The target was a transcriptional regulator from Liquorilactobacillus hordei.

Target sequence: MKKSTVRKVEDILRDYPKIDRYIEKLEQKARYAAETTTITIDENKALNAFKKQRDVIDDCLNECSKDTEKIIKELYFKRYPQFTLNGIVENHIVSVGHNKAYQLRNNFIEDVAKGMGLYDL

Starting nanobody, numbered sequentially along the chain: QVQLVESGGGLVQAEGSLRLSCLVSGDITDRPISGWYRQAPGKQREFVARIIGTSFTFYADSVRGRFTISKDNSKKTLYLQMGSLQPEDTAVYYCRLISGEEYWGQGTQVTVSS

A model of the two together, with the target as the first chain:
């Protein structure tokens, strides 16, 4: 998978904790626009994209192992991560070694990319 | 088939607390995506809270710090602990469950008086 695709998925994951806020703001604007005509086609596309991102990441989180959950939470869902991936392993946050931890993170990123239609072979 | 039954609504004074329950019946996956939504009169249904897996909880900004979503898988029950309730929290509250398909409960009324 290309490095640019990996970075894109990582940015999506970093925004995921805020995704409900983004969706709510655009849904409120859509409801208001039905009365005042203020929402654009581009804003409606953004709303649908955020809902897709949420749904894909929700499914991936729901299907992954607990060690994967801990890795993704620490690396992407914290505003200020305490550990790198190596730090997660060294501090026994997960029960797997370094090579397996790398594989778990990369597999999760790949699963999100596939769900988003961003995957390249 | 999956059914969701909310309970625990009622009338409460401002700054009060309520605990909503959503009993899930039927065949579901072990780890459904679960959440609470609400609909005030004349408004569209809006997101309140969701729980994913065992530990990921997410909240609307309007309820963050006041509401807590949780679940008890052994009882097949989703909870919403509501604290520091305000009149703006008055709504019909719905539980939502995604398990292959999306399911909604019939709702429970919460009314917060000033």
């Amino acid at each position: 998978m290309k490095k640019s695709t990996v970075r894109k998925v990582e940015d999506i994951l970093r925004d995921y904790p805020k995704i409900d806020r983004y969706i709510e703001k655009l849904e409120q604007k859509a409801r208001y626009a039905a009365e005042t005509t203020t929402i654009t086609i581009d804003e409606n596309k953004a709303l649908n994209a955020f809902k897709k991102q949420r749904d894909v990441i929700d499914d991936c989180l729901n299907e992954c192992s607990k060690d994967t959950e801990k890795i993704i939470k620490e690396l992407y869902f914290k505003r200020y991560p305490q550990f790198t991936l190596n730090g997660i392993v060294e501090n026994h946050i997960v029960s797997v070694g370094h090579n397996k931890a790398y594989q778990l993170r990369n597999n999760f990123i790949e699963d999100v990319a596939k769900g988003m239609g961003l995957y390249d072979l | 088939q999956v059914q969701l039954v909310e309970s625990g609504g009622g009338l409460v004074q401002a700054e009060g607390s309520l605990r909503l329950s959503c009993l899930v019946s039927g065949d579901i996956t072990d780890r459904p995506i679960s959440g609470w939504y609400r609909q005030a009169p004349g408004k569209q249904r809006e997101f309140v809270a969701r729980i994913i897996g065992t530990s990921f909880t997410f909240y609307a900004d309007s309820v963050r710090g006041r509401f807590t979503i949780s679940k008890d898988n052994s009882k097949k029950t989703l909870y919403l602990q509501m604290g520091s309730l305000q009149p703006e929290d008055t709504a019909v509250y719905y539980c939502r469950l995604i398990s292959g398909e999306e399911y909604w409960g019939q709702g429970t009324q919460v009314t917060v008086s000033s």

All structures and binding effects here were predicted by computation, and none is an experimental finding.

With F56R in round 1, predicted binding to the target was poorer. Phe56, in the binder's CDR2 loop, had rested against the target's Leu61, Glu69, Lys73 and Phe77, while the arginine variant could not be placed reliably. A charged side chain probably suited this partly oily patch badly, even with a glutamate nearby. The starting design remained the parent sequence.

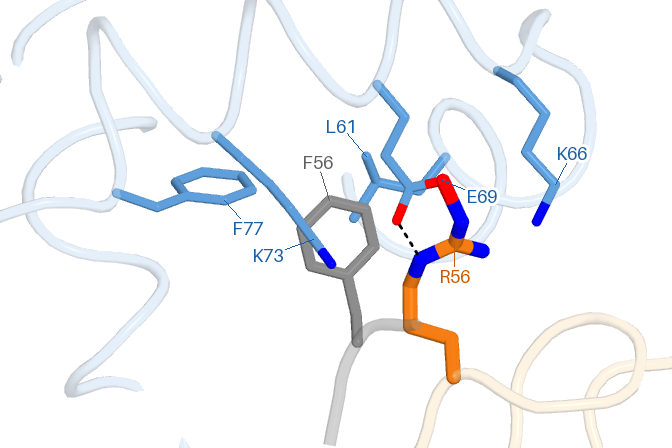
F56R, with the old side chain in gray, the new one in orange, and target residues Leu61, Lys66, Glu69, Lys73 and Phe77 in blue. Throughout, dashed lines are the polar contacts of just the one model drawn; the discussion ignores those that don't recur across predictions.

After G53Y+F58Y in round 2, the binder showed a large loss in predicted affinity, and both CDR2 mutations were dropped. Gly53 had grazed the target's Asn62 and Glu69, and Phe58 had lain against its Tyr16 and Pro17. No dependable complex emerged. A ring at position 53 may have lacked room, though the added hydroxyl at 58 could also have mattered.

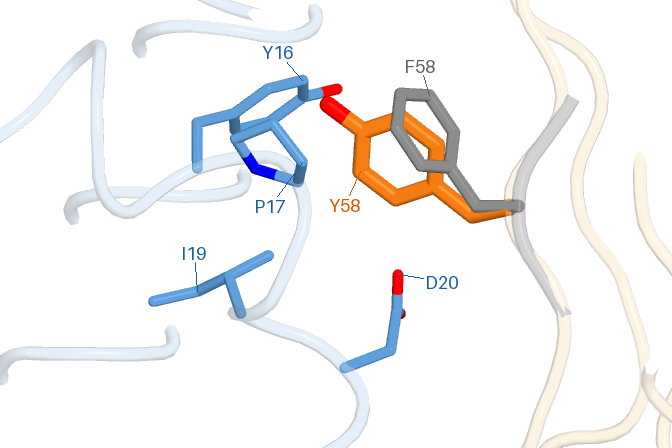
F58Y, overlaid on the earlier design's pose, near target Tyr16, Pro17, Ile19 and Asp20.

Round 3 evaluated R31P+R50L, and the computed call was unfavorable. In CDR1, the binder's Arg31 had hydrogen-bonded to target Asn62 and Cys64 and formed a salt bridge with Glu69. In CDR2, Arg50 had bridged to target Asp20 and Asp58. The variant's position was uncertain, but neither replacement could pair with those acids, which plausibly explained the loss. Both arginines stayed.

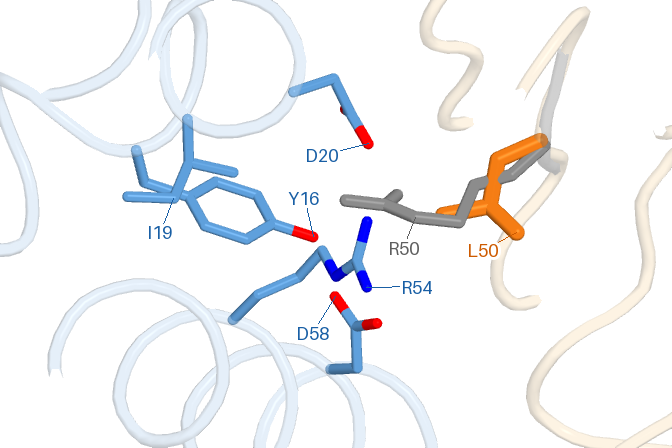
R50L, overlaid on the earlier design's pose, near target Tyr16, Asp20, Arg54 and Asp58.

The binding prediction for G53D in round 4 was a large loss, so glycine was kept. Its light contact with target Asn62 and Glu69 gave way to a model with no clear binding arrangement. This time the mutation stood alone. Aspartate may have crowded a tight spot, repelled Glu69, or disfavored a backbone shape that glycine adopts easily.

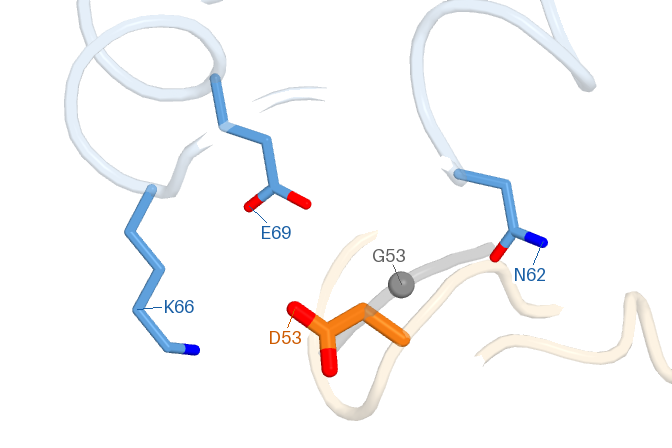
G53D, overlaid on the earlier design's pose, beside target Asn62, Lys66 and Glu69.

Introducing S55G+F56W in round 5 lowered predicted binding, and the pair was discarded. The binder's Ser55 had only brushed target Glu69, whereas Phe56 had occupied the patch around target Leu61 and Phe77. The variant did not dock convincingly. Tryptophan might have been too bulky, or the new glycine might have loosened CDR2.

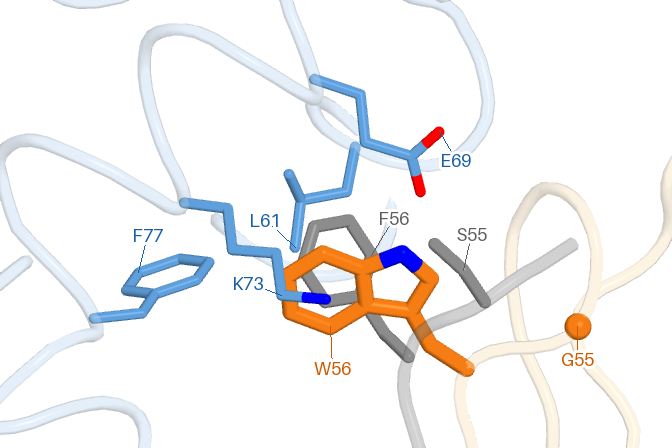
S55G+F56W with target Leu61, Glu69, Lys73 and Phe77.

With P32T+G53D in round 6, binding was expected to be poorer, and the parent sequence stood. Pro32 in CDR1 had made marginal contact with target Asn62, as had Gly53, and the new contacts could not be resolved. The setback was smaller than with G53D alone, but the contacts did not show why.

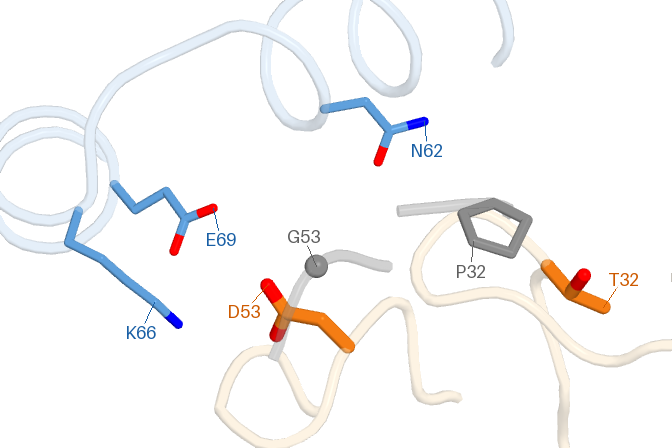
P32T+G53D near target Asn62, Lys66 and Glu69.

After T54G in round 7, modelled affinity was on a par with the parent sequence. Thr54 in CDR2 had skimmed target Lys66 and Glu69. Glycine made no lasting contact, while the neighboring Ser55 gained a hydrogen bond to Glu69, perhaps offsetting what little was lost. The mutation was not carried forward.

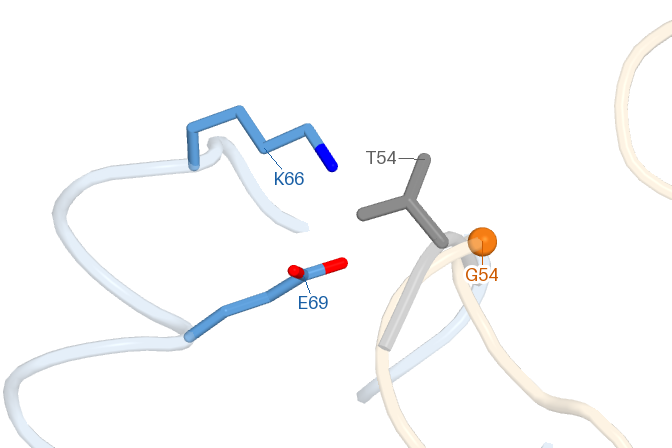
T54G beside target Lys66 and Glu69.

Round 8 tested F56L, and the prediction was strongly favorable. Leucine met the same target residues as phenylalanine: Leu61, Glu69, Lys73 and Phe77. Elsewhere, the binder's framework residue Phe47 gained a backbone hydrogen bond to target Glu24. A smaller side chain that was still hydrophobic may have let the whole nanobody settle more snugly. This variant became the parent sequence.

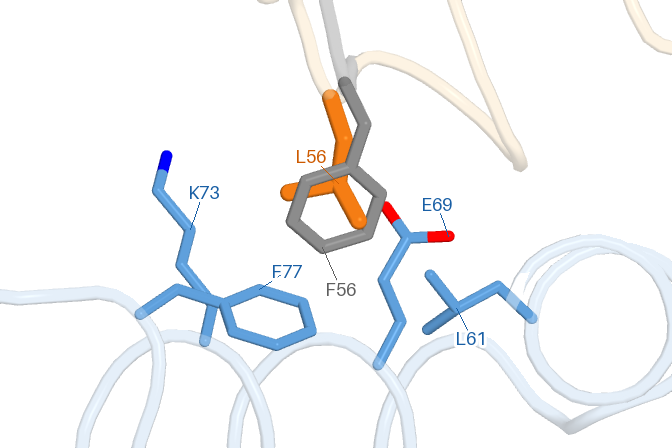
F56L with target Leu61, Glu69, Lys73 and Phe77.

The computed call for I33V+L56G in round 9 was a large loss, and neither mutation was kept. Ile33 in CDR1 had leaned on target Asp58, and Leu56 had covered the patch around target Leu61 and Phe77. No trustworthy placement was found afterward. Removing the entire leucine side chain seemed the likelier cause, although the two mutations were not tested separately.

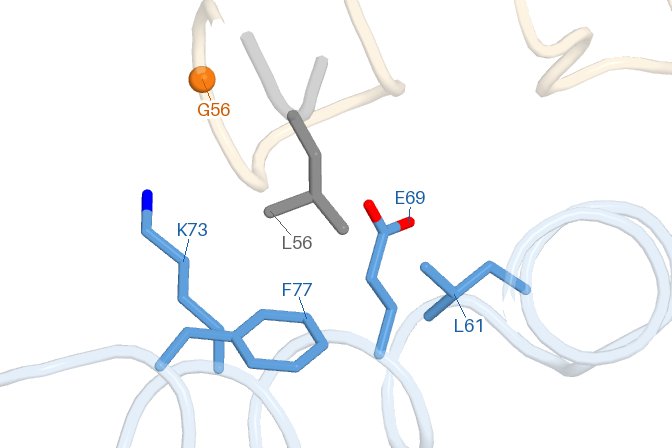
L56G with target Leu61, Glu69, Lys73 and Phe77.

Introducing R50Y+I52R in round 10 sharply lowered predicted binding. The binder's Arg50 had held salt bridges to target Asp20 and Asp58 and a hydrogen bond to Tyr16, while Ile52 in CDR2 had sat against target Asp58 and Leu61. The variant had no well-defined complex. Moving the positive charge from 50 to 52 may have spoiled both the ion pairs and a nonpolar contact. The parent sequence was unchanged.

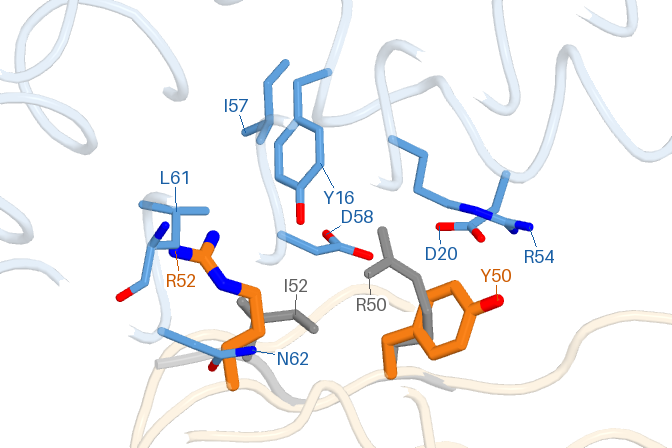
R50Y+I52R, overlaid on the earlier design's pose, near target Tyr16, Asp20, Arg54, Asp58 and Leu61.

With I33T+I52V in round 11, binding was predicted to be better. The binder's Thr33 kept the contact with target Asp58 and added a hydrogen bond to Asn62, and Val52 still reached target Asp58 and Leu61. Threonine is branched like isoleucine but offers a hydroxyl, which probably suited this polar stretch of helix, while valine stayed nonpolar with less bulk. Either could have helped, and both entered the parent sequence.

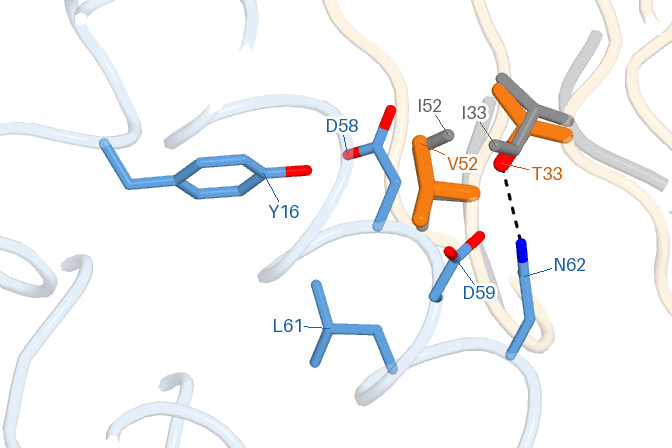
I33T+I52V with target Tyr16, Asp58, Asp59, Leu61 and Asn62.

After G53H+F58V in round 12, computed affinity fell far below that of the parent sequence, and the pair was rejected. By then the backbone of binder Gly53 was hydrogen-bonded to target Asn62, and Phe58 still lay against target Tyr16 and Pro17. The variant could not be positioned with confidence. The result again fitted a shortage of space at 53, though losing the ring at 58 could have hurt too.

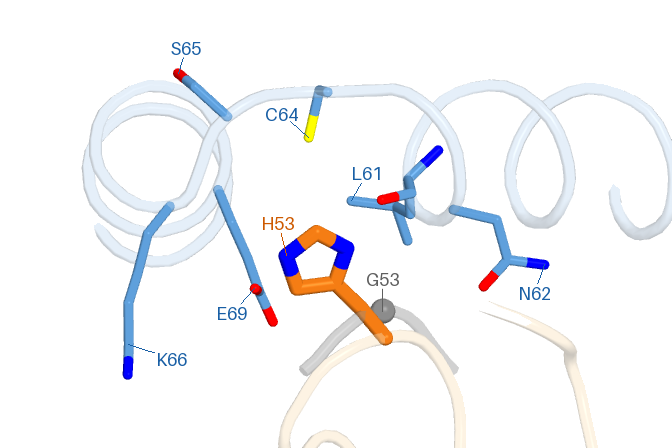
G53H near target Leu61, Asn62, Cys64, Ser65, Lys66 and Glu69.

Round 13 evaluated L56I+I98S, and the modelled effect on binding was favorable. Ile56 retained leucine's contacts with target Leu61, Glu69 and Phe77 but let go of Lys73. In CDR3, Ile98 had made no stable contact, and Ser98 just reached target Asp55. The binder's Gln44 also came to rest on target Gln28, the Ser55 backbone hydrogen-bonded to target Glu69, and Arg50 no longer sat close to the positive charge of target Arg54. These scattered changes suggested a subtle reseating that could not be credited to either mutation alone. Both joined the parent sequence.

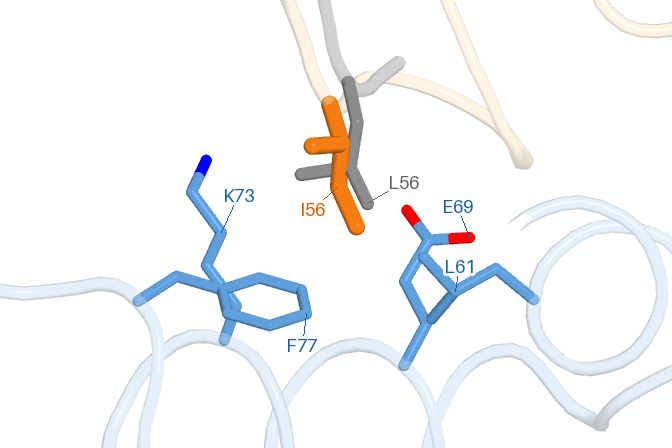
L56I with target Leu61, Glu69, Lys73 and Phe77.

The binding prediction for T54G in round 14 was essentially no change. The binder's Thr54 now lay against target Glu69 and hydrogen-bonded to it through both backbone and side chain, whereas glycine kept only the backbone bond. As in round 7, the threonine side chain appeared dispensable, but with no improvement it stayed.

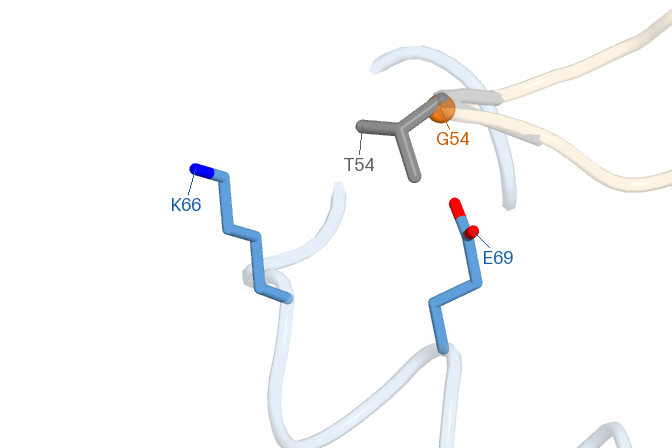
T54G near target Lys66 and Glu69.

Introducing T57E in round 15 left predicted binding intact. Neither threonine nor glutamate at this CDR2 position engaged the target consistently, which probably explained why a new charge was tolerated. The binder's Thr54 lost its packing against target Glu69 at no evident cost. The mutation was not adopted.

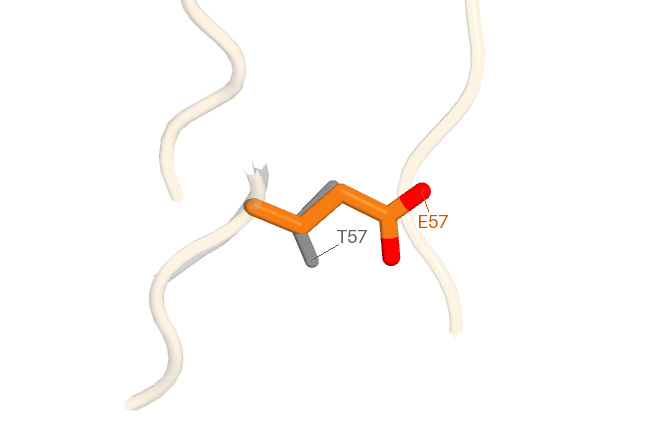
T57E, with no target residue close enough to be drawn.

With I56L+S99R in round 16, expected binding was comparable, and the parent sequence was retained. Leu56 regained contact with target Lys73. In CDR3, where Ser99 had no steady partner, Arg99 formed salt bridges with target Asp59 and Glu63 and lay against the latter. Meanwhile the binder's Gln44 lost touch with target Gln28. Gains and losses may have cancelled, or each may simply have been small.

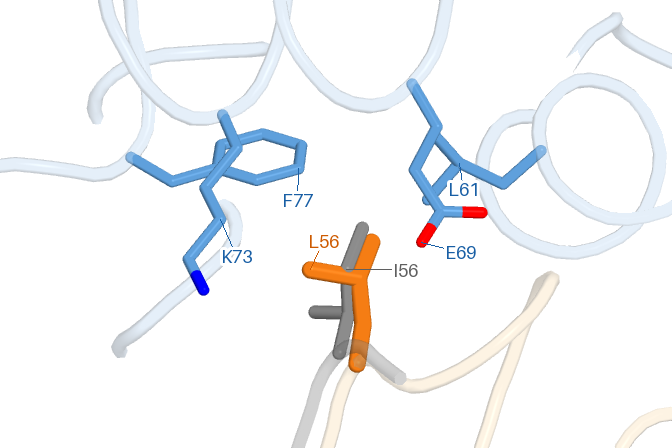
I56L with target Leu61, Glu69, Lys73 and Phe77.

After I28V+S99R in round 17, predicted affinity roughly matched the parent sequence, so neither mutation was kept. Position 28 in CDR1 had no persistent target contact before or after. Arg99 again bridged to target Asp59 and Glu63, and the binder's Arg31 gained a hydrogen bond to the backbone of target Cys64. Surface salt bridges often barely repay the cost of pulling charges away from water, which may be why neither Arg99 variant moved ahead.

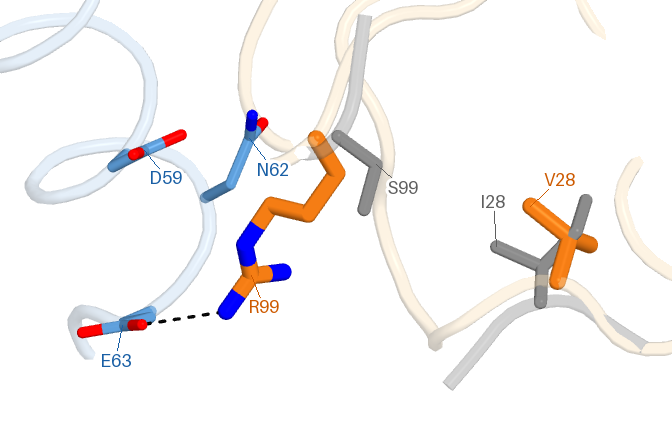
I28V+S99R with target Asp59, Asn62 and Glu63.

The best design was the one from round 13, carrying I33T+I52V+F56I+I98S relative to the start. It was predicted to bind far better than the starting nanobody, with a confidently modelled interface.

Final sequence: QVQLVESGGGLVQAEGSLRLSCLVSGDITDRPTSGWYRQAPGKQREFVARIVGTSITFYADSVRGRFTISKDNSKKTLYLQMGSLQPEDTAVYYCRLSSGEEYWGQGTQVTVSS

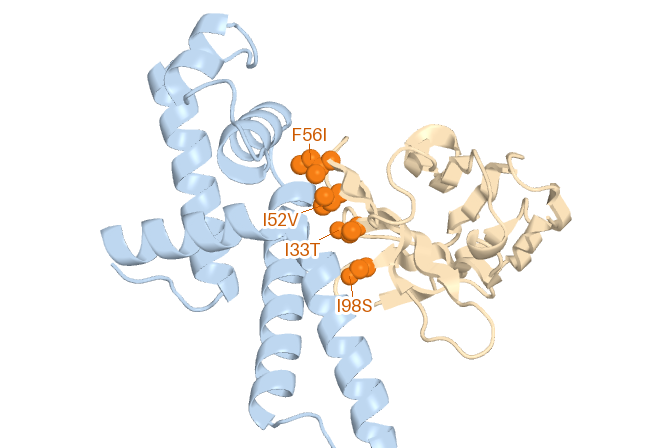
The final complex, with the target in pale blue, the binder in pale orange, and side chains that differ from the start as orange spheres.

Against this target, the predictions favored an interface centered on CDR2. The clearest preference was for a medium-sized aliphatic side chain, leucine or isoleucine, at binder position 56, facing target Leu61, Glu69 and Phe77. Phenylalanine and arginine fared worse there, as did pairs of mutations that included tryptophan or glycine. A small polar Thr33, hydrogen-bonding to target Asp58 and Asn62, was favored together with a compact nonpolar Val52.

The best design also kept the binder's Arg50 bridging target Asp20 and Asp58, Arg31 against target Asn62, and an aromatic Phe58 on target Tyr16 and Pro17, although these were only ever changed alongside another mutation. Framework residues Gln44, Phe47 and Asp61 added contacts whose importance went untested.

The predictions argued against replacing binder Gly53, since every variant with a side chain there lost ground. They were largely indifferent to the mutations tried at 28, 54, 57 and 99, even when new salt bridges appeared, and instead favored modest adjustments of size and polarity where the binder already met the target.